# Fitting an antibody Fv to a helix-hairpin-helix domain-containing protein

A phenylalanine flanked by tyrosine and glycines marks this site on a helix-hairpin-helix domain-containing protein from Odoribacteraceae. All structures and binding effects here are computed, and would take experiments to confirm.

Target: MLVKINKPLKGYGYFGGETAELPDDVAAKFINSGAAIMIQKTEGGEDDNTLPEDLPMRDLLYENGYESVEQILDAKETLTDVKGIGNASACRIIEFCGNYEG

Starting Fv: VH: EVQLVESGPALVKPTQTLTLTCSFSGFSLSSSNIYVSWIRQPPGKALEWLALINADPNFNYITYSSSLKTRLTISKDTSKSQVVLTMTNMDPVDTATYYCARLLSNSRRRRYYFDLWGRGTLVTVSS VL: QPVLTQPPSASGTPGQRVTISCSGSSSNIGSTTVSWYQQVPGTAPKLLIYGNDRRPSGVPDRFSGSKSATSASLAISGLQSEDEADYYCAAVDTDDDPIMVFGGGTKLTVL

The two are predicted to dock like this:
Amino acid sequence: MLVKINKPLKGYGYFGGETAELPDDVAAKFINSGAAIMIQKTEGGEDDNTLPEDLPMRDLLYENGYESVEQILDAKETLTDVKGIGNASACRIIEFCGNYEG
Amino acid sequence: EVQLVESGPALVKPTQTLTLTCSFSGFSLSSSNIYVSWIRQPPGKALEWLALINADPNFNYITYSSSLKTRLTISKDTSKSQVVLTMTNMDPVDTATYYCARLLSNSRRRRYYFDLWGRGTLVTVSS
Amino acid sequence: QPVLTQPPSASGTPGQRVTISCSGSSSNIGSTTVSWYQQVPGTAPKLLIYGNDRRPSGVPDRFSGSKSATSASLAISGLQSEDEADYYCAAVDTDDDPIMVFGGGTKLTVL
């Protein structure tokens, strides 16, 4: 069950404001205590990659330490330091990230 | 271009309240996986985490170091892209470089890390 | 005392492989992943490793991380003089409200 954490429950280690996928019995503990709210599941695959599915060079960026659009935009001047990312690819990546709504 | 910049007094007298401001630029505050922390380092000593606040303007979450929480207050002004730390009853042992840092979270992978640090500001507490 | 325990110092000669340990508990390293930070004297810390074993862009592949149960390790292969720095591990501690905890730091000397 996908939830938005409002506050942590002792022993679970989530910060408030996180989106977490919890087993249904754990999610029920959080929801019943007011510590979380259920949110709609994200469509698409079940992989660990947190980058947008349509992001140019998504898997390469993830393997090189980028887990969010914000990280990519923060590093826009050094994207070409990643092996396999040239100037043209970097421009496409930055344009995608600059237009991304989340 | 993405930056965190600490500002505040370089010198504080014992018993006074320290106020530090972290100003940040070049990134969006709309993501639920971004937090701002304060960390300090006394000269020649280890890093010590102080406090954390979420960046999301629609939600307030704060946590403090357990040993210092009675002396600390952290707040944010998302319209100014600022995070403010106050620390009461300053003592010479609180002399340290104070850093603000961005924490990124990935709860599916249980990943929490400071990917961006300010340059730090030295605060000396002396009578 | 720091919640995460690191050796206070480590040393090696250029070209050697050195390791730095980080010992924690089930409530921190055993529950969440570890990050590592390099601090060159007089500078701010810099992210070196996150998620136990992942390198951000710009960190050389001679730096690697690992985790086993409640302990983590940073390895530096092909040691270079510029690797002389302080190294800190960090994790979230979940024993009570979640907080970030750091190790006590390891001063690495390159001989």

Numbering is sequential along each chain. Antibody residues carry VH or VL, and all others belong to the target. That phenylalanine is Phe15, which both antibody chains contact. Each variant is built on, and compared with, the best design so far.

## Variant 1: VH D115Y

VH Asp115, in CDR-H3, has no steady target contact. Tyrosine here is predicted to be strongly beneficial and is kept. It packs against Gln71 and Asp74 and hydrogen-bonds to Asp74, probably helping by replacing a negative charge near an acidic helix with a ring that reaches it.

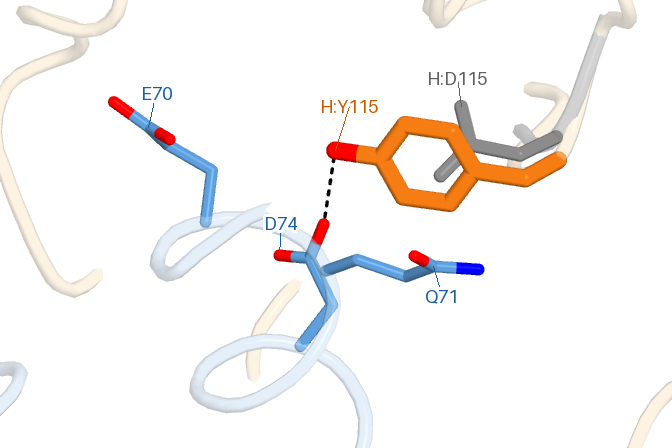
VH D115Y with Glu70, Gln71 and Asp74, showing the old side chain gray, the new one orange and target residues blue. In every panel, a dashed line is a polar contact in that particular model; some don't hold up in repeat predictions, and the text doesn't count them.

## Variant 2: VH L104F, VL Y50R, VL P98L

VH Leu104 packs against Glu67 and Gln71, framework VL Tyr50 against Gly65, and VL Pro98 against Pro8, Gly13 and Phe15. The combination is predicted to be strongly deleterious. No reliable binding geometry emerges, so there are no new contacts to interpret.

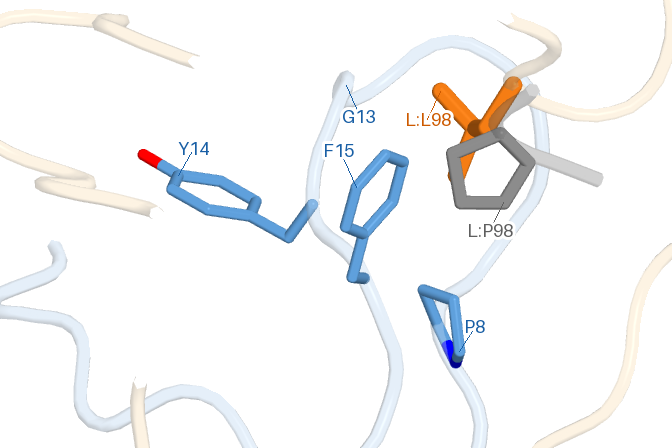
VL P98L with Pro8, Gly13, Tyr14 and Phe15.

## Variant 3: VH R111Y

VH Arg111 hydrogen-bonds to Tyr62 and forms a salt bridge with Glu67. Replacing it is predicted to be deleterious. The Fv shifts, and the tyrosine contacts Asp81 instead. Losing the charge pair probably removes an anchor for CDR-H3.

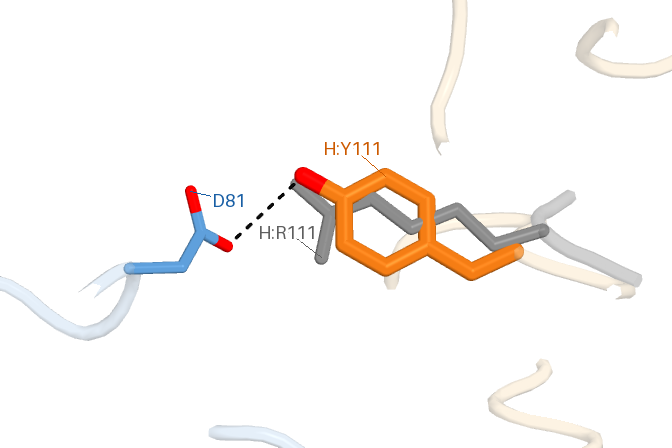
VH R111Y near Asp81, with the old binder overlaid on the new pose.

## Variant 4: VH Y61F, L104V, S107A

VH Tyr61, in CDR-H2, rests on Pro8, Phe15 and Gly16, and VH Leu104 on Glu67 and Gln71. VH Ser107 touches Tyr14 and Glu18 and hydrogen-bonds to the Thr19 backbone.

Together the mutations are predicted to be beneficial, and all three carry forward. The smaller side chains keep their packing partners, though the Thr19 bond goes, while VH Ser32 and VH Tyr113 gain bonds to the target backbone. Trimming may let the loops settle better, but no single mutation can be credited.

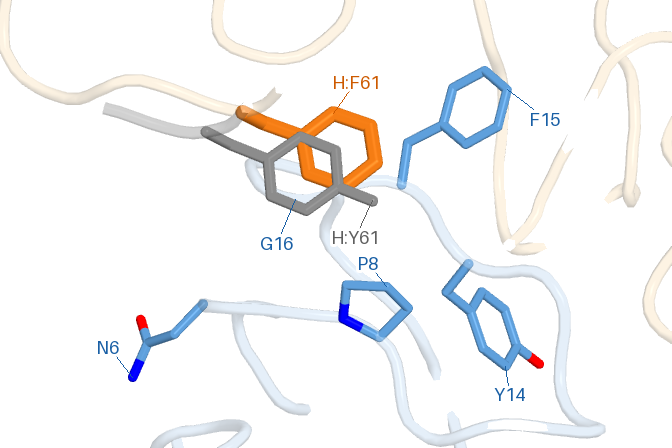
VH Y61F with Pro8, Phe15 and Gly16.

## Variant 5: VH R111Y, Y112R

VH Arg111 holds Tyr62 and Glu67, while VH Tyr112 packs against Phe15 and Glu18 and hydrogen-bonds to the latter. This pair is predicted to be deleterious. In a shifted pose, VH Arg112 retains Phe15, pairs with Glu18 and bonds to the Gly13 backbone, but VH Tyr111 only grazes Asp81. Given variant 3, losing VH Arg111 is the likelier cause.

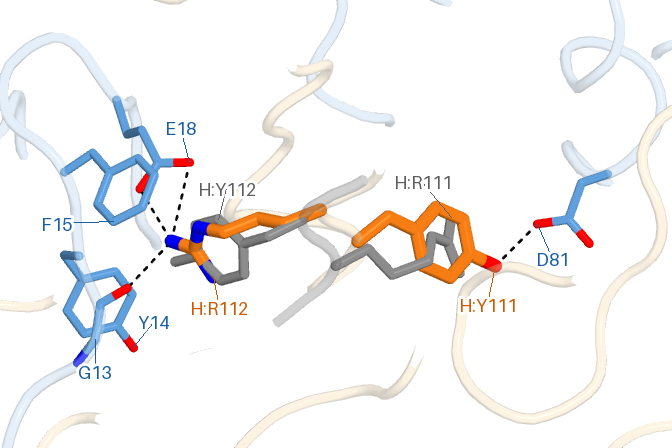
VH R111Y and Y112R near Gly13, Phe15, Glu18 and Asp81, with the old binder overlaid on the new pose.

## Variant 6: VH N106Y, Y115N

VH Asn106 hydrogen-bonds to Glu67 and the Asp48 backbone and touches Thr50, while VH Tyr115 engages Gln71 and Asp74. The effect is predicted to be strongly deleterious. VH Tyr106 keeps only Thr50, and VH Asn115 has no lasting contact. Either loss could matter.

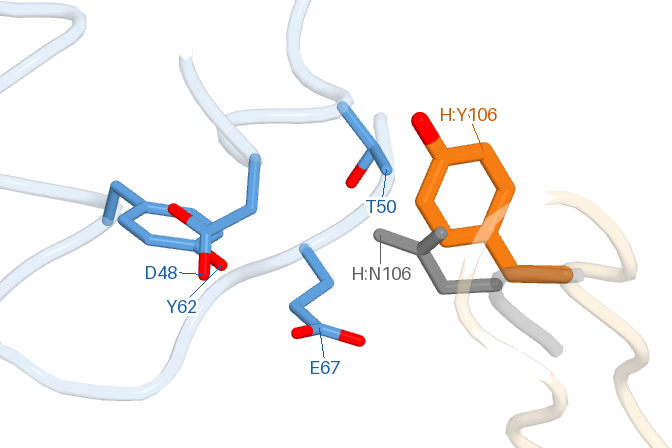
VH N106Y with Asp48, Thr50 and Glu67.

## Variant 7: VH S32Y, VL Y50I

VH Ser32, in CDR-H1, and VL Tyr50 hydrogen-bond to the backbone at Gly17 and Gly65, respectively. Changing both is predicted to be strongly deleterious. VH Tyr32 finds no stable partner, and VL Ile50 just brushes Gly65. Tyrosine may be too bulky for the serine's spot, and isoleucine has no hydroxyl to offer.

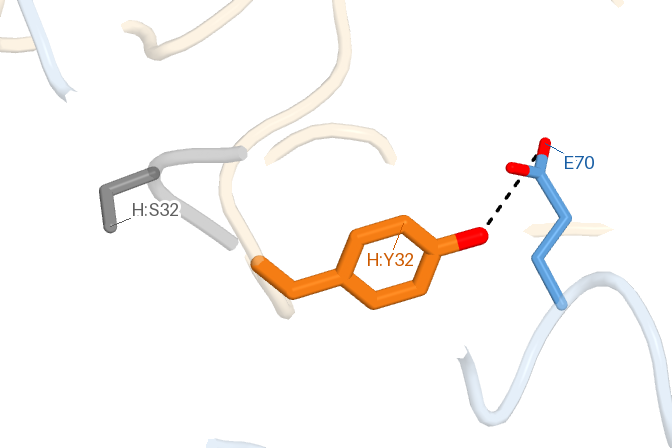
VH S32Y near Glu70, with the old binder overlaid on the new pose.

## Variant 8: VH R108K, R110H

VH Arg108 forms a salt bridge with Glu21, touches Leu2 and Asp48, and bonds to the Asp47 backbone. VH Arg110 bonds to the Tyr12 backbone and lies against Tyr14.

These conservative-looking mutations are predicted to be strongly deleterious. The lysine touches Glu21 and Asp48 and bonds to the Glu46 backbone, but lacks the salt bridge. The histidine contacts only Tyr14. Arginine's reach and multiple hydrogen-bond donors may matter at either position.

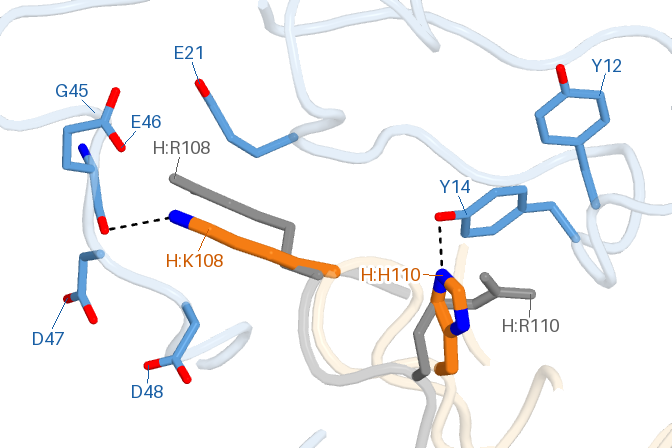
VH R108K and R110H with Tyr12, Tyr14, Glu21 and Glu46 to Asp48.

## Variant 9: VH F61Y, R111F, Y112Q

VH Phe61 covers Pro8, Phe15 and Gly16. VH Arg111 holds Tyr62 and Glu67, and VH Tyr112 contacts Phe15 and Glu18. The trio is predicted to be deleterious. VH Tyr61 packs as before, but the pose moves, VH Phe111 skims Tyr66 and Asp81, and VH Gln112 keeps only Phe15. Letting go of both glutamates is a plausible cause.

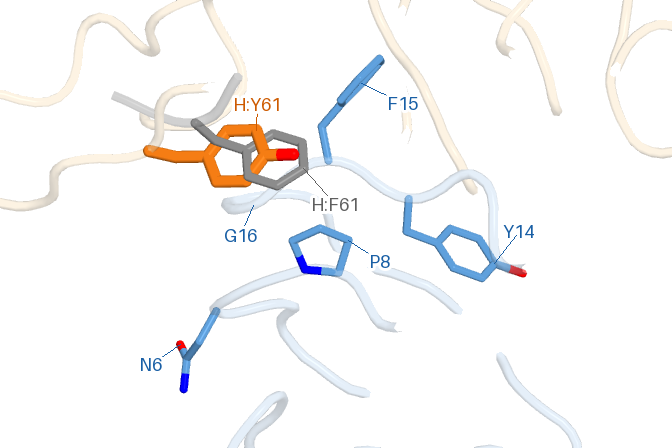
VH F61Y with Pro8, Phe15 and Gly16.

## Variant 10: VH R111Y

This mutation now meets the variant 4 background, where VH Arg111 still contacts Tyr62 and Glu67. Here it is predicted to be strongly deleterious. The tyrosine bonds to Asp81 as the Fv shifts, and VH Asn33 and VH Val104 also lose Glu67. The arginine seems to help position its neighbors.

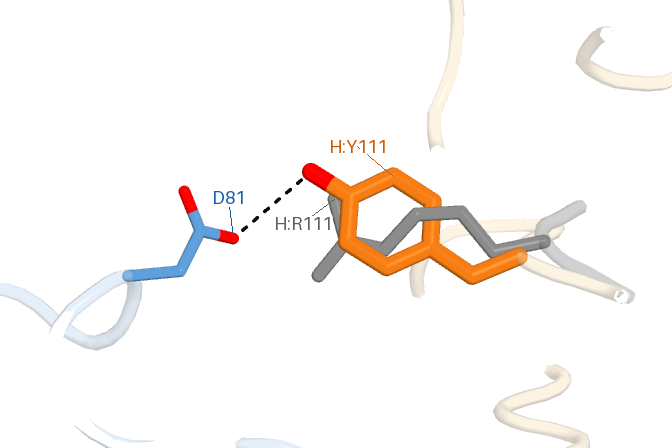
VH R111Y near Asp81, with the old binder overlaid on the new pose.

## Variant 11: VH F61R, R108N, Y115D

VH Phe61 packs on the Phe15 loop, VH Arg108 pairs with Glu21, and VH Tyr115 engages Gln71 and Asp74. The variant is predicted to be deleterious. VH Arg61 touches Asn6 and Gly16 but loses Pro8 and Phe15. VH Asn108 trades the salt bridge for a bond to the Glu21 backbone. VH Asp115 bonds to Gln71 but sits near the like-charged Asp74. Each could contribute.

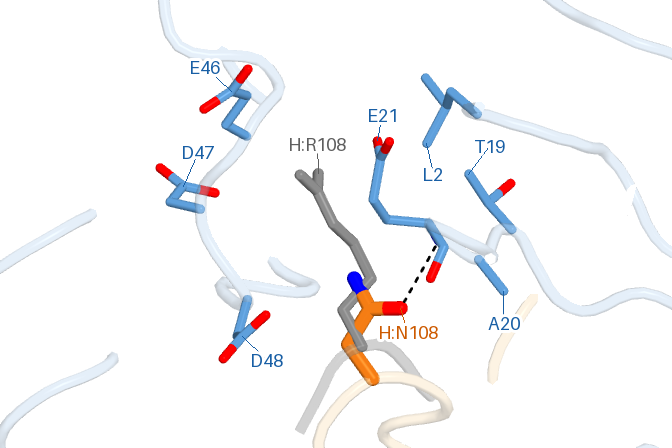
VH R108N with Leu2, Glu21, Asp47 and Asp48.

## Variant 12: VH F61Y, V104I, Y115D

VH Phe61 contacts Pro8, Phe15 and Gly16, VH Val104 contacts Glu67 and Gln71, and VH Tyr115 contacts Gln71 and Asp74. Mutating all three is predicted to be deleterious. VH Tyr61 keeps the same partners, VH Ile104 loses Glu67, and VH Asp115 again approaches Asp74. Variant 1 makes the aspartate the leading suspect.

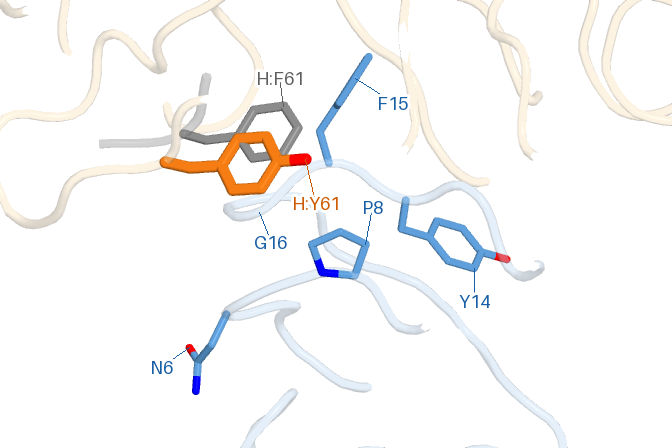
VH F61Y with Pro8, Phe15 and Gly16.

## Variant 13: VH S31G, N106S

VH Ser31 hydrogen-bonds to Ser68 and Glu70, and VH Asn106 links Asp48, Thr50 and Glu67. Shortening both is predicted to be strongly deleterious. The pose changes, leaving VH Gly31 grazing Lys4 and VH Ser106 bonded only to Glu67. Thinning both polar networks probably loosens the fit.

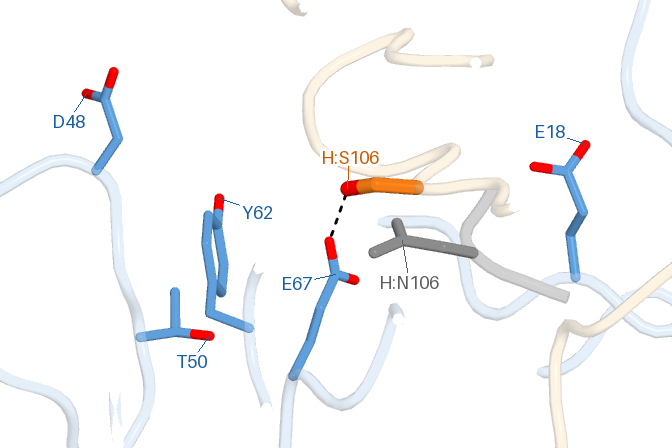
VH N106S with Asp48, Thr50 and Glu67.

## Variant 14: VH I34V, F61Y, A107S

VH Ile34 packs against Ser68 and Glu70, VH Phe61 against the Phe15 loop, and VH Ala107 against Tyr14 and Glu18. This set is predicted to be deleterious. VH Val34 loses Ser68, VH Tyr61 packs as before, and VH Ser107 regains the Thr19 bond. The bond from VH Ser32 to Gly17 disappears, but these small changes do not clearly explain the result.

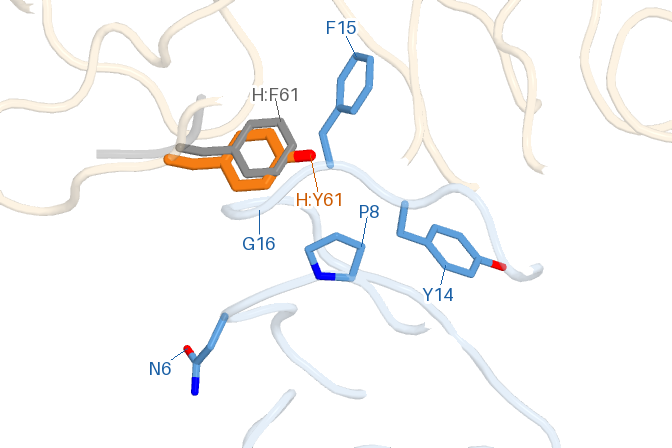
VH F61Y with Pro8, Phe15 and Gly16.

## Variant 15: VH R102K, Y112R

VH Arg102 forms a salt bridge with Asp74, and VH Tyr112 contacts Phe15 and Glu18. The pair is predicted to be beneficial and is kept. VH Lys102 bridges both Glu70 and Asp74. VH Arg112 makes the same contacts as in variant 5, now with VH Arg111 intact. The added charge pairs may outweigh the hydrogen bonds CDR-H1 loses to Glu70, though neither mutation is tested alone.

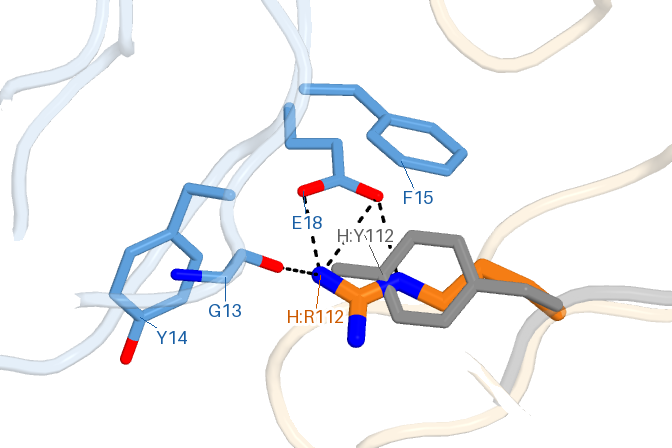
VH Y112R with Gly13, Phe15 and Glu18.

## What this target wants

Variant 15 is the best design overall, with a confidently modelled interface and a large predicted gain over the start. It carries VH Y61F, R102K, L104V, S107A, Y112R and D115Y.

Final Fv: VH: EVQLVESGPALVKPTQTLTLTCSFSGFSLSSSNIYVSWIRQPPGKALEWLALINADPNFNFITYSSSLKTRLTISKDTSKSQVVLTMTNMDPVDTATYYCAKLVSNARRRRRYFYLWGRGTLVTVSS VL: QPVLTQPPSASGTPGQRVTISCSGSSSNIGSTTVSWYQQVPGTAPKLLIYGNDRRPSGVPDRFSGSKSATSASLAISGLQSEDEADYYCAAVDTDDDPIMVFGGGTKLTVL

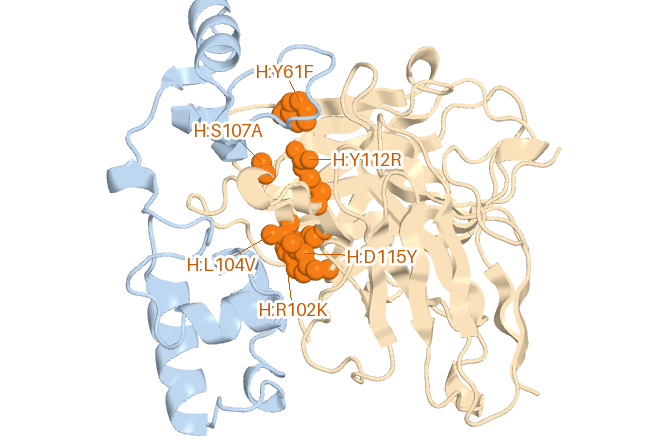
The final complex, with the target pale blue, the binder pale orange and side chains changed from the start as orange spheres.

The predictions favor aromatic and nonpolar side chains around Phe15: VH Tyr35, Leu52 and Phe61, with VL Val92 and Pro98. Around the acidic residues they favor a positive CDR-H3, with VH Lys102 at Glu70 and Asp74, VH Arg108 at Glu21, VH Arg111 at Glu67 and VH Arg112 at Glu18. Compact residues suit VH 104 and 107, while VH Ser31, Ser32 and Asn106 and VL Tyr50 supply hydrogen bonds.

Only two preferences rest on single mutations: tyrosine at VH 115 and arginine at VH 111. The clearest things to avoid, by these predictions, are a negative charge beside Asp74 and an aromatic ring in place of the arginine that holds Glu67.